# Antibody Fv substitutions against a DUF7768 domain-containing protein

The target, a DUF7768 domain-containing protein: MAIVYIASPYKALAVRESQRKAWAISIATQECLKIMRECEGFTPVSPILQFSYLDEEKHREIALKMGLELLKASDYIYMSTHEDAKYSQGMQEELALAKKLGIKELTLDLPL

The starting Fv, with heavy and light chains each numbered sequentially: VH: QVQLQESGPGLVKPSQTLSLTCSFSGFSLSFFLYAVGWIRQPSGKGLEWLAYIDYRGDTYYNPSLKSRLTISKDTSKNQVSLKITSVTAADTAVYFCARHYMVRYDYWGQGTLVTVSS VL: DIQMTQSTSSLSASVGDRVTITCRASQRIDNALAWYQQKPGKAVKLLIYYGSRLRSGVPSRFSGSGSGTDYTLTISSLQQEDFATYFCQQGDDLPFTFGQGTKLEIK

A model of the two together, with the target as the first chain:
Amino acid sequence: MAIVYIASPYKALAVRESQRKAWAISIATQECLKIMRECEGFTPVSPILQFSYLDEEKHREIALKMGLELLKASDYIYMSTHEDAKYSQGMQEELALAKKLGIKELTLDLPL
Amino acid sequence: QVQLQESGPGLVKPSQTLSLTCSFSGFSLSFFLYAVGWIRQPSGKGLEWLAYIDYRGDTYYNPSLKSRLTISKDTSKNQVSLKITSVTAADTAVYFCARHYMVRYDYWGQGTLVTVSS
Amino acid sequence: DIQMTQSTSSLSASVGDRVTITCRASQRIDNALAWYQQKPGKAVKLLIYYGSRLRSGVPSRFSGSGSGTDYTLTISSLQQEDFATYFCQQGDDLPFTFGQGTKLEIK
């Protein structure tokens, strides 16, 4: 089984600040379920879900470092298609790092 | 692809119960983070939020009308219903259903006029 | 309840004009503000969400700005199809509330 790093929006979500973490967890969960349903042979891993026990403000730097180590250990990166993903600086940084490391982007293409 | 359409009685007599149905397609309230809400607009006036029901079945009401409102869903039929009891002329409005996502209503129906008249 | 005030109820302008519509919340709403366009007999359209984010498929002549309590919708070059009523809405706290609307009339 290949490991797929799930990049999804957090700070960029268009929600109330008090609900941002809960929405980020929910969206990351839906992306992981989407990969499970549509892609045989892939194990989705989300840094948002994996590190949800951390405090966003107190642990921001270590959470970013731990998330990047998770990406380095992954075989693929999947970029969320959520509407707010285009506003996410963090997702673009994850994609750029994935390209430098030779980690391929998994896309969900439709048949011809 | 996402569509919502309201249906209602058109005319209701005072003191009766107003029943509205929202039928929708292109999304489901079973397994995703959506809600369906009701908003009304009296003629020439602003919009008033009434209620919504989310994918979990949790209900939320405008406190100013809460004692008169009941919102429910039938997930298998992709329908959401609103009842307003003890109607008066103040309840005459165009009634919209709309899909709520995060902090906004991203798809709306065309609206249905309900007149409360003797 | 959070009151949303649009100080202008009606506005006349010509095709090509830059139009600004303002909306004020009675307390801070953390950018939980949306702008809608309403035409008679038509479904309401979402234009702008989260204060400044343009909904996909909405023409780029529409933009939103502001923060805290004061928000603005701008149409940079008015088109004939932009004749409509415009509403702001706060989504920060229940009950969700709307501005009273600004009717944009083309001369």

All structures and binding outcomes here are predictions, with no experiment behind them.

## 1. Heavy M102L/light G91W

Would this mutant bind less well than the starting design?

Yes, it is predicted to bind far less well. Heavy M102 in CDR-H3 nestles among target L13, V15, W23 and H82, while light G91 in CDR-L3 has no steady contact. The mutant has no reliable pose. Branched leucine may fit poorly, or tryptophan may crowd the interface.

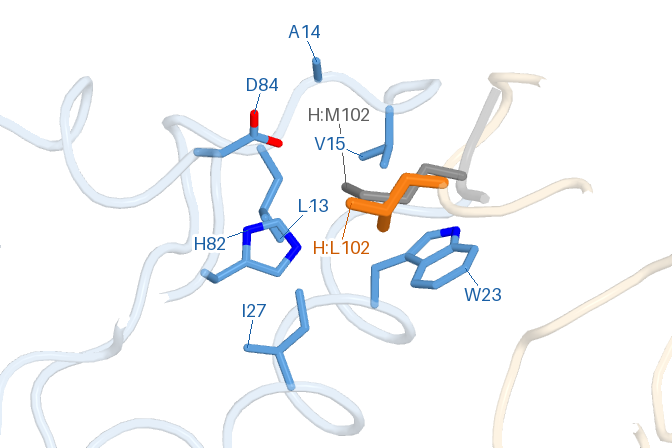
Heavy M102L near target L13, V15, W23 and H82, with the old side chain gray, the new one orange and target residues blue. These views use one predicted model apiece and draw its polar contacts as dashes; the description keeps to bonds found in a majority of the models.

## 2. Light D30L/R53G

How does this mutant compare with the starting design?

Its predicted binding is much weaker. Light D30 in CDR-L1 has no stable partner, but light R53 in CDR-L2 forms a salt bridge with target D84, hydrogen-bonds to the A12 backbone and rests against Y87. Losing that side chain is the likelier cause, though no dependable pose confirms it.

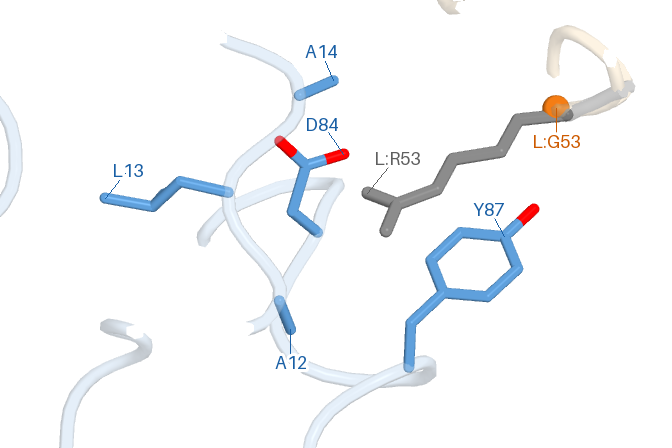
Light R53G, overlaid on the earlier pose, near target A12, D84 and Y87.

## 3. Heavy V103L

Is heavy V103L expected to raise or lower affinity?

It is expected to raise it, and this mutant becomes the working design. Valine at this CDR-H3 position only grazes target A14 and V15, whereas leucine settles against V15. Its extra reach probably buries more of this hydrophobic loop.

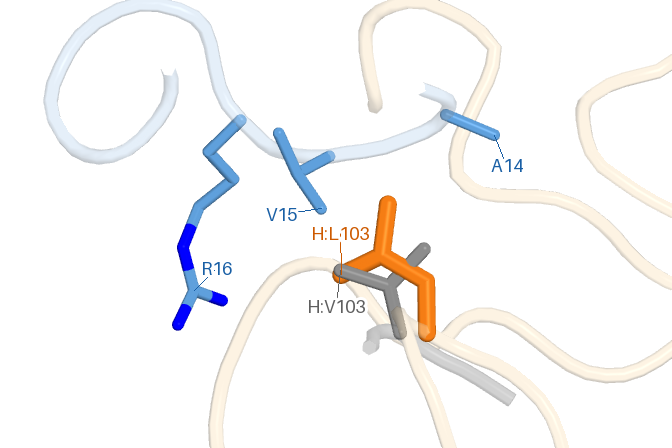
Heavy V103L beside target A14, V15 and R16.

## 4. Heavy Y101L/light R53W

What does this pair do to binding?

Predicted binding is severely impaired, and no convincing pose emerges. Heavy Y101 in CDR-H3 lies against target W23 and H82 and hydrogen-bonds to H82. Leucine cannot make that bond, and tryptophan at light 53 cannot form the salt bridge with target D84. Either loss could matter.

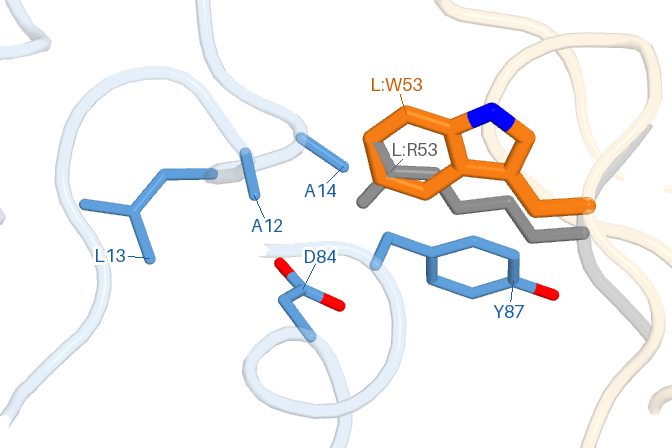
Light R53W near target A12, D84 and Y87.

## 5. Heavy L103Q/light R53K

Would this mutant bind less well than the working design?

Yes, far less well in the prediction, with its placement uncertain. Glutamine puts a polar group where heavy L103 meets target V15. Lysine keeps the charge of light R53 but lacks the broad guanidinium group that may let it engage several partners. The two effects cannot be separated.

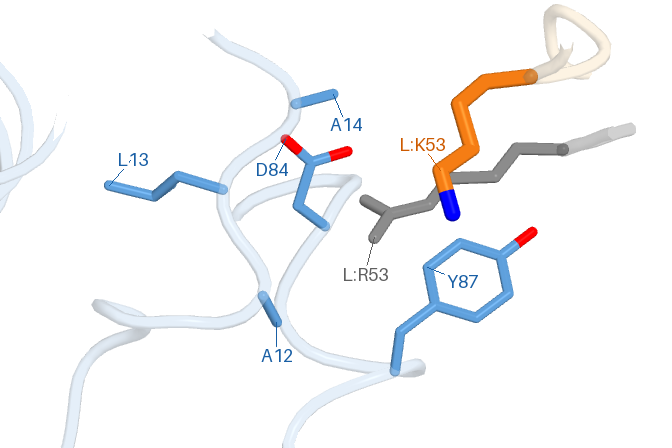
Light R53K near target A12, D84 and Y87.

## 6. Heavy F32L/light Y50L

How does binding compare when these two aromatics become leucines?

It is computed to be much weaker. In the working design, heavy F32 in CDR-H1 contacts target S26 and Q30, and light Y50 in CDR-L2 covers target A14. Leucine may cover either surface less well, but there is no trustworthy pose to show which.

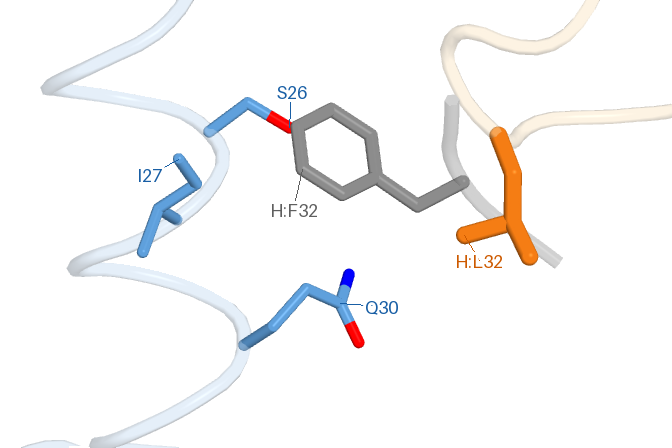
Heavy F32L beside target S26, I27 and Q30.

## 7. Heavy Y101E/M102Q

Is this pair expected to enhance or reduce affinity?

It is expected to do neither, so the working design stays. Heavy E101 keeps tyrosine's contact with target W23 and hydrogen-bonds to both W23 and H82. Heavy Q102 retains only V15 from methionine's broad patch, but bonds to target Q19.

Elsewhere, heavy L103 loses target V15, and heavy R104 trades its salt bridge with target E83 for a bond to the A14 backbone. Heavy Y34 gains target W23, and light S56 bonds to target E83. The gains seem to offset the losses.

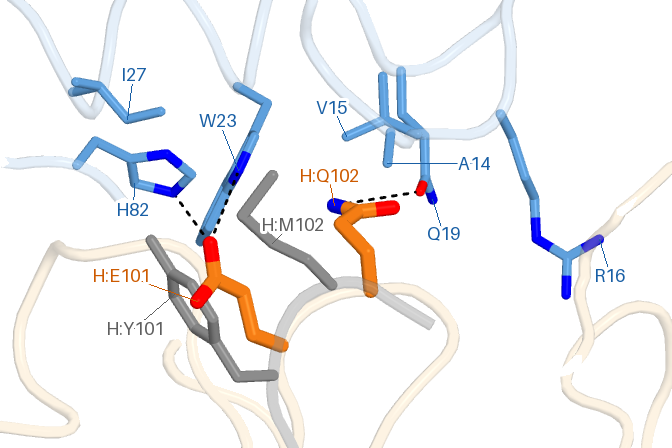
Heavy Y101E/M102Q among target V15, Q19, W23 and H82.

## 8. Heavy F31M

What is the binding outcome of heavy F31M?

Predicted binding is essentially unchanged, and the mutant is set aside. Neither side chain at this CDR-H1 position holds a contact with the target, which probably explains the indifference.

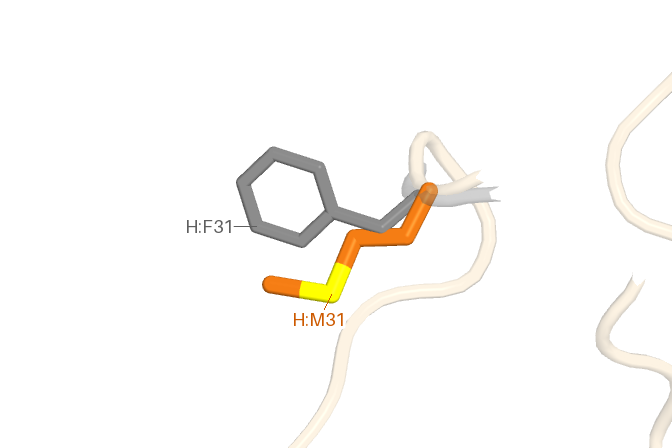
Heavy F31M, with no target residue close enough to draw.

## 9. Heavy F31M/Y34L

Would this mutant bind less well than the working design?

No, it is predicted to bind better, and both substitutions carry forward. Neither original CDR-H1 residue has a steady contact. Now heavy L34 sits against target W23, and heavy M31 brushes target Q30. Heavy F32 gains a backbone bond to target S26, heavy L33 reaches target A22, and target R16 switches its backbone partner from light D92 to light I29.

Since F31M alone changes little, the gain probably comes from leucine fitting against the tryptophan ring, perhaps with help from M31.

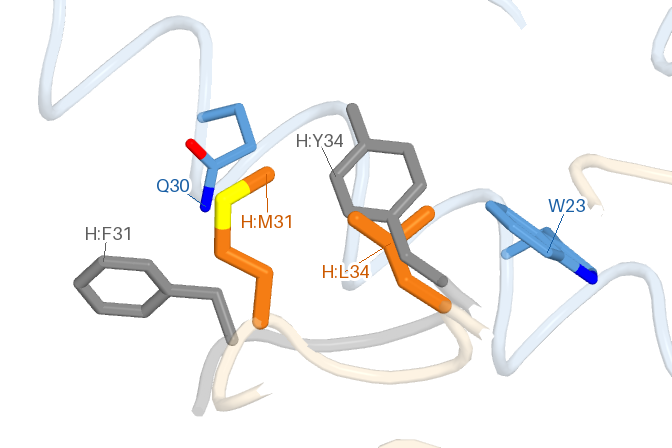
Heavy F31M/Y34L near target W23 and Q30, with the old binder overlaid on the new pose.

## 10. Heavy Y101W

How does heavy Y101W compare with the working design?

It is modelled to bind much more weakly. Tyrosine contacts target W23 and bonds to H82. Tryptophan spreads across target W23, S26, I27, Q30 and L112, bonding to S26 instead. Meanwhile, heavy M102 loses target A14 and V15, and light I29 loses target R16. The larger ring appears to draw the binder toward the helix at the expense of the loops.

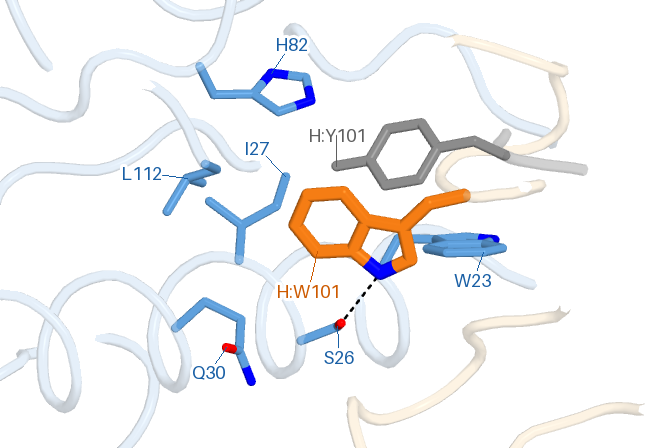
Heavy Y101W among target W23, S26, I27, Q30, H82 and L112.

## 11. Heavy F32G/light L54E

Is this pair expected to raise or lower affinity?

It is expected to raise it, and both substitutions join the working design. Heavy F32 leans on target A22 and S26, with a backbone bond to S26, while glycine only skims S26. Light L54 in CDR-L2 grazes target E83, K86 and Y87, and glutamate grazes just Y87. Light R53 also loses target A14. These contacts do not explain the gain, and neither substitution is tested alone.

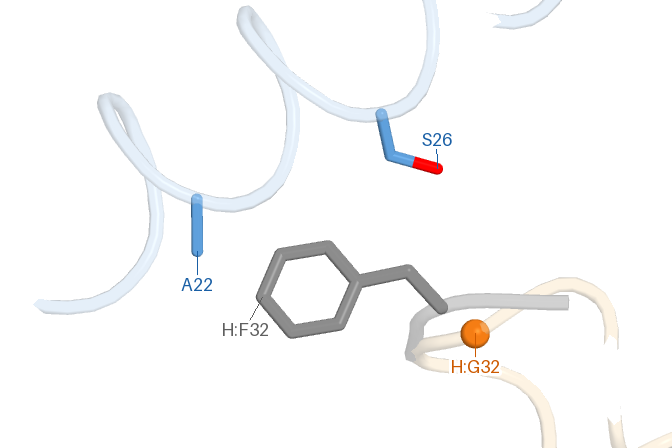
Heavy F32G beside target A22 and S26.

## 12. Heavy M102Q/light G91A

What does this pair do to binding?

Predicted binding is greatly impaired. Heavy Q102 keeps target V15 and W23 and hydrogen-bonds to H82 and D84, but gives up methionine's packing with L13, A14 and H82. Light A91 adds a backbone bond to target R16. The new bonds may not repay the lost hydrophobic contact. Glutamine is tolerated in mutant 7, however, so its surroundings or G91A may be responsible.

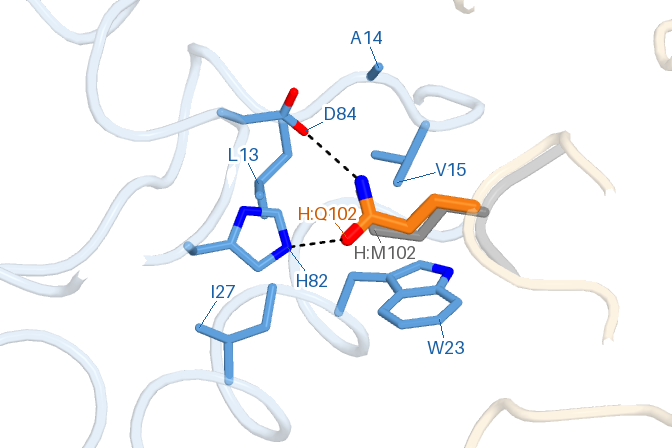
Heavy M102Q among target L13, A14, V15, W23, H82 and D84.

## 13. Heavy Y101W/light R53D

Would this mutant bind less well than the working design?

Yes, predicted binding falls steeply, and no reliable pose remains. Heavy Y101W already fares badly alone, losing the bond to target H82. Aspartate at light 53 replaces the salt bridge to target D84 with a like charge, probably adding repulsion.

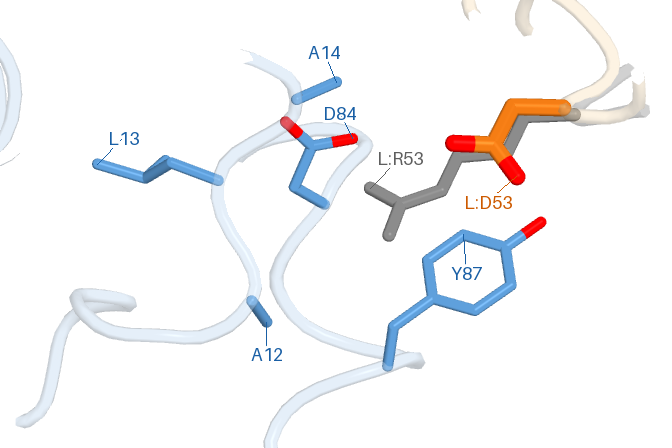
Light R53D, overlaid on the earlier pose, near target A12, D84 and Y87.

## 14. Heavy G32N/Y101F

How does this mutant compare with the working design?

Its computed binding is far weaker, and its pose is uncertain. Phenylalanine lacks the hydroxyl through which heavy Y101 presumably bonds to target H82. Asparagine adds bulk where heavy G32 skims target S26, so it could also contribute.

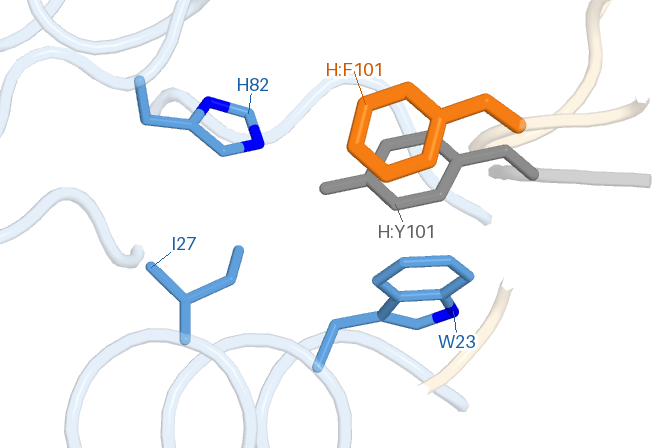
Heavy Y101F near target W23, I27 and H82.

## 15. Heavy Y101E/R104E

Is this pair expected to enhance or reduce affinity?

It is expected to reduce it. Heavy E101 preserves the contact with target W23 and the bond to H82, but heavy E104 in CDR-H3 loses the salt bridge with target E83. Mutant 7 loses that bridge at no net cost while arginine finds another partner, so the trouble here may be an unpaired acid near an acidic loop.

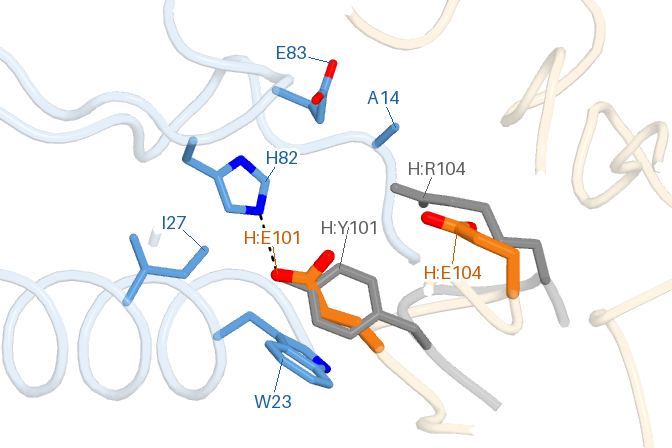
Heavy Y101E/R104E near target W23, H82 and E83.

## Which design comes out best?

Mutant 11, carrying heavy F31M/F32G/Y34L/V103L and light L54E, ranks highest. It is predicted to bind far better than the start, with a confidently modelled interface.

Its sequence: VH: QVQLQESGPGLVKPSQTLSLTCSFSGFSLSMGLLAVGWIRQPSGKGLEWLAYIDYRGDTYYNPSLKSRLTISKDTSKNQVSLKITSVTAADTAVYFCARHYMLRYDYWGQGTLVTVSS VL: DIQMTQSTSSLSASVGDRVTITCRASQRIDNALAWYQQKPGKAVKLLIYYGSRERSGVPSRFSGSGSGTDYTLTISSLQQEDFATYFCQQGDDLPFTFGQGTKLEIK

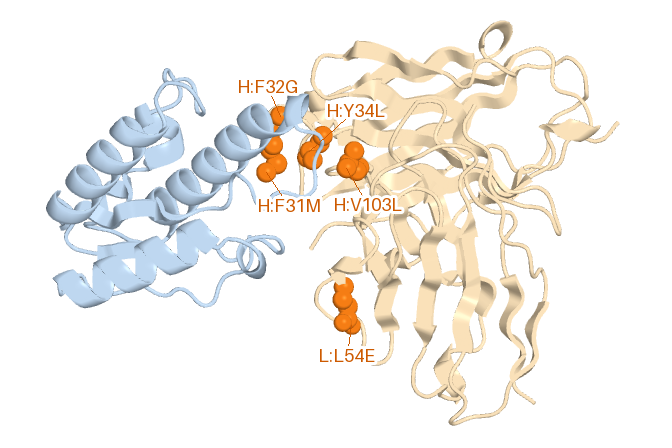
The final complex, with the target pale blue, the binder pale orange and side chains that differ from the start as orange spheres.

## What does this target want from a binder?

The predictions favor hydrophobic cover for target L13 to V15 and W23: methionine at heavy 102, supported by leucines at heavy 33, 34 and 103 and by light Y50. At heavy 101 they favor a side chain that touches target W23 and hydrogen-bonds to H82, as tyrosine does and glutamate also can.

The target's acidic E83 and D84 pair with heavy R104 and light R53, reinforced by hydrogen bonds from light Y49 and S56. Target R16 takes a salt bridge from light D92 and backbone bonds from light I29 and D30. Heavy 32 needs no large side chain, at least alongside light E54.

The predictions argue against tryptophan at heavy 101 and, on evidence from paired substitutions only, against replacing light R53, putting an acid at heavy 104 or removing the hydrogen-bonding group at heavy 101. Extra contacts on the helix do not appear to make up for losing the loops.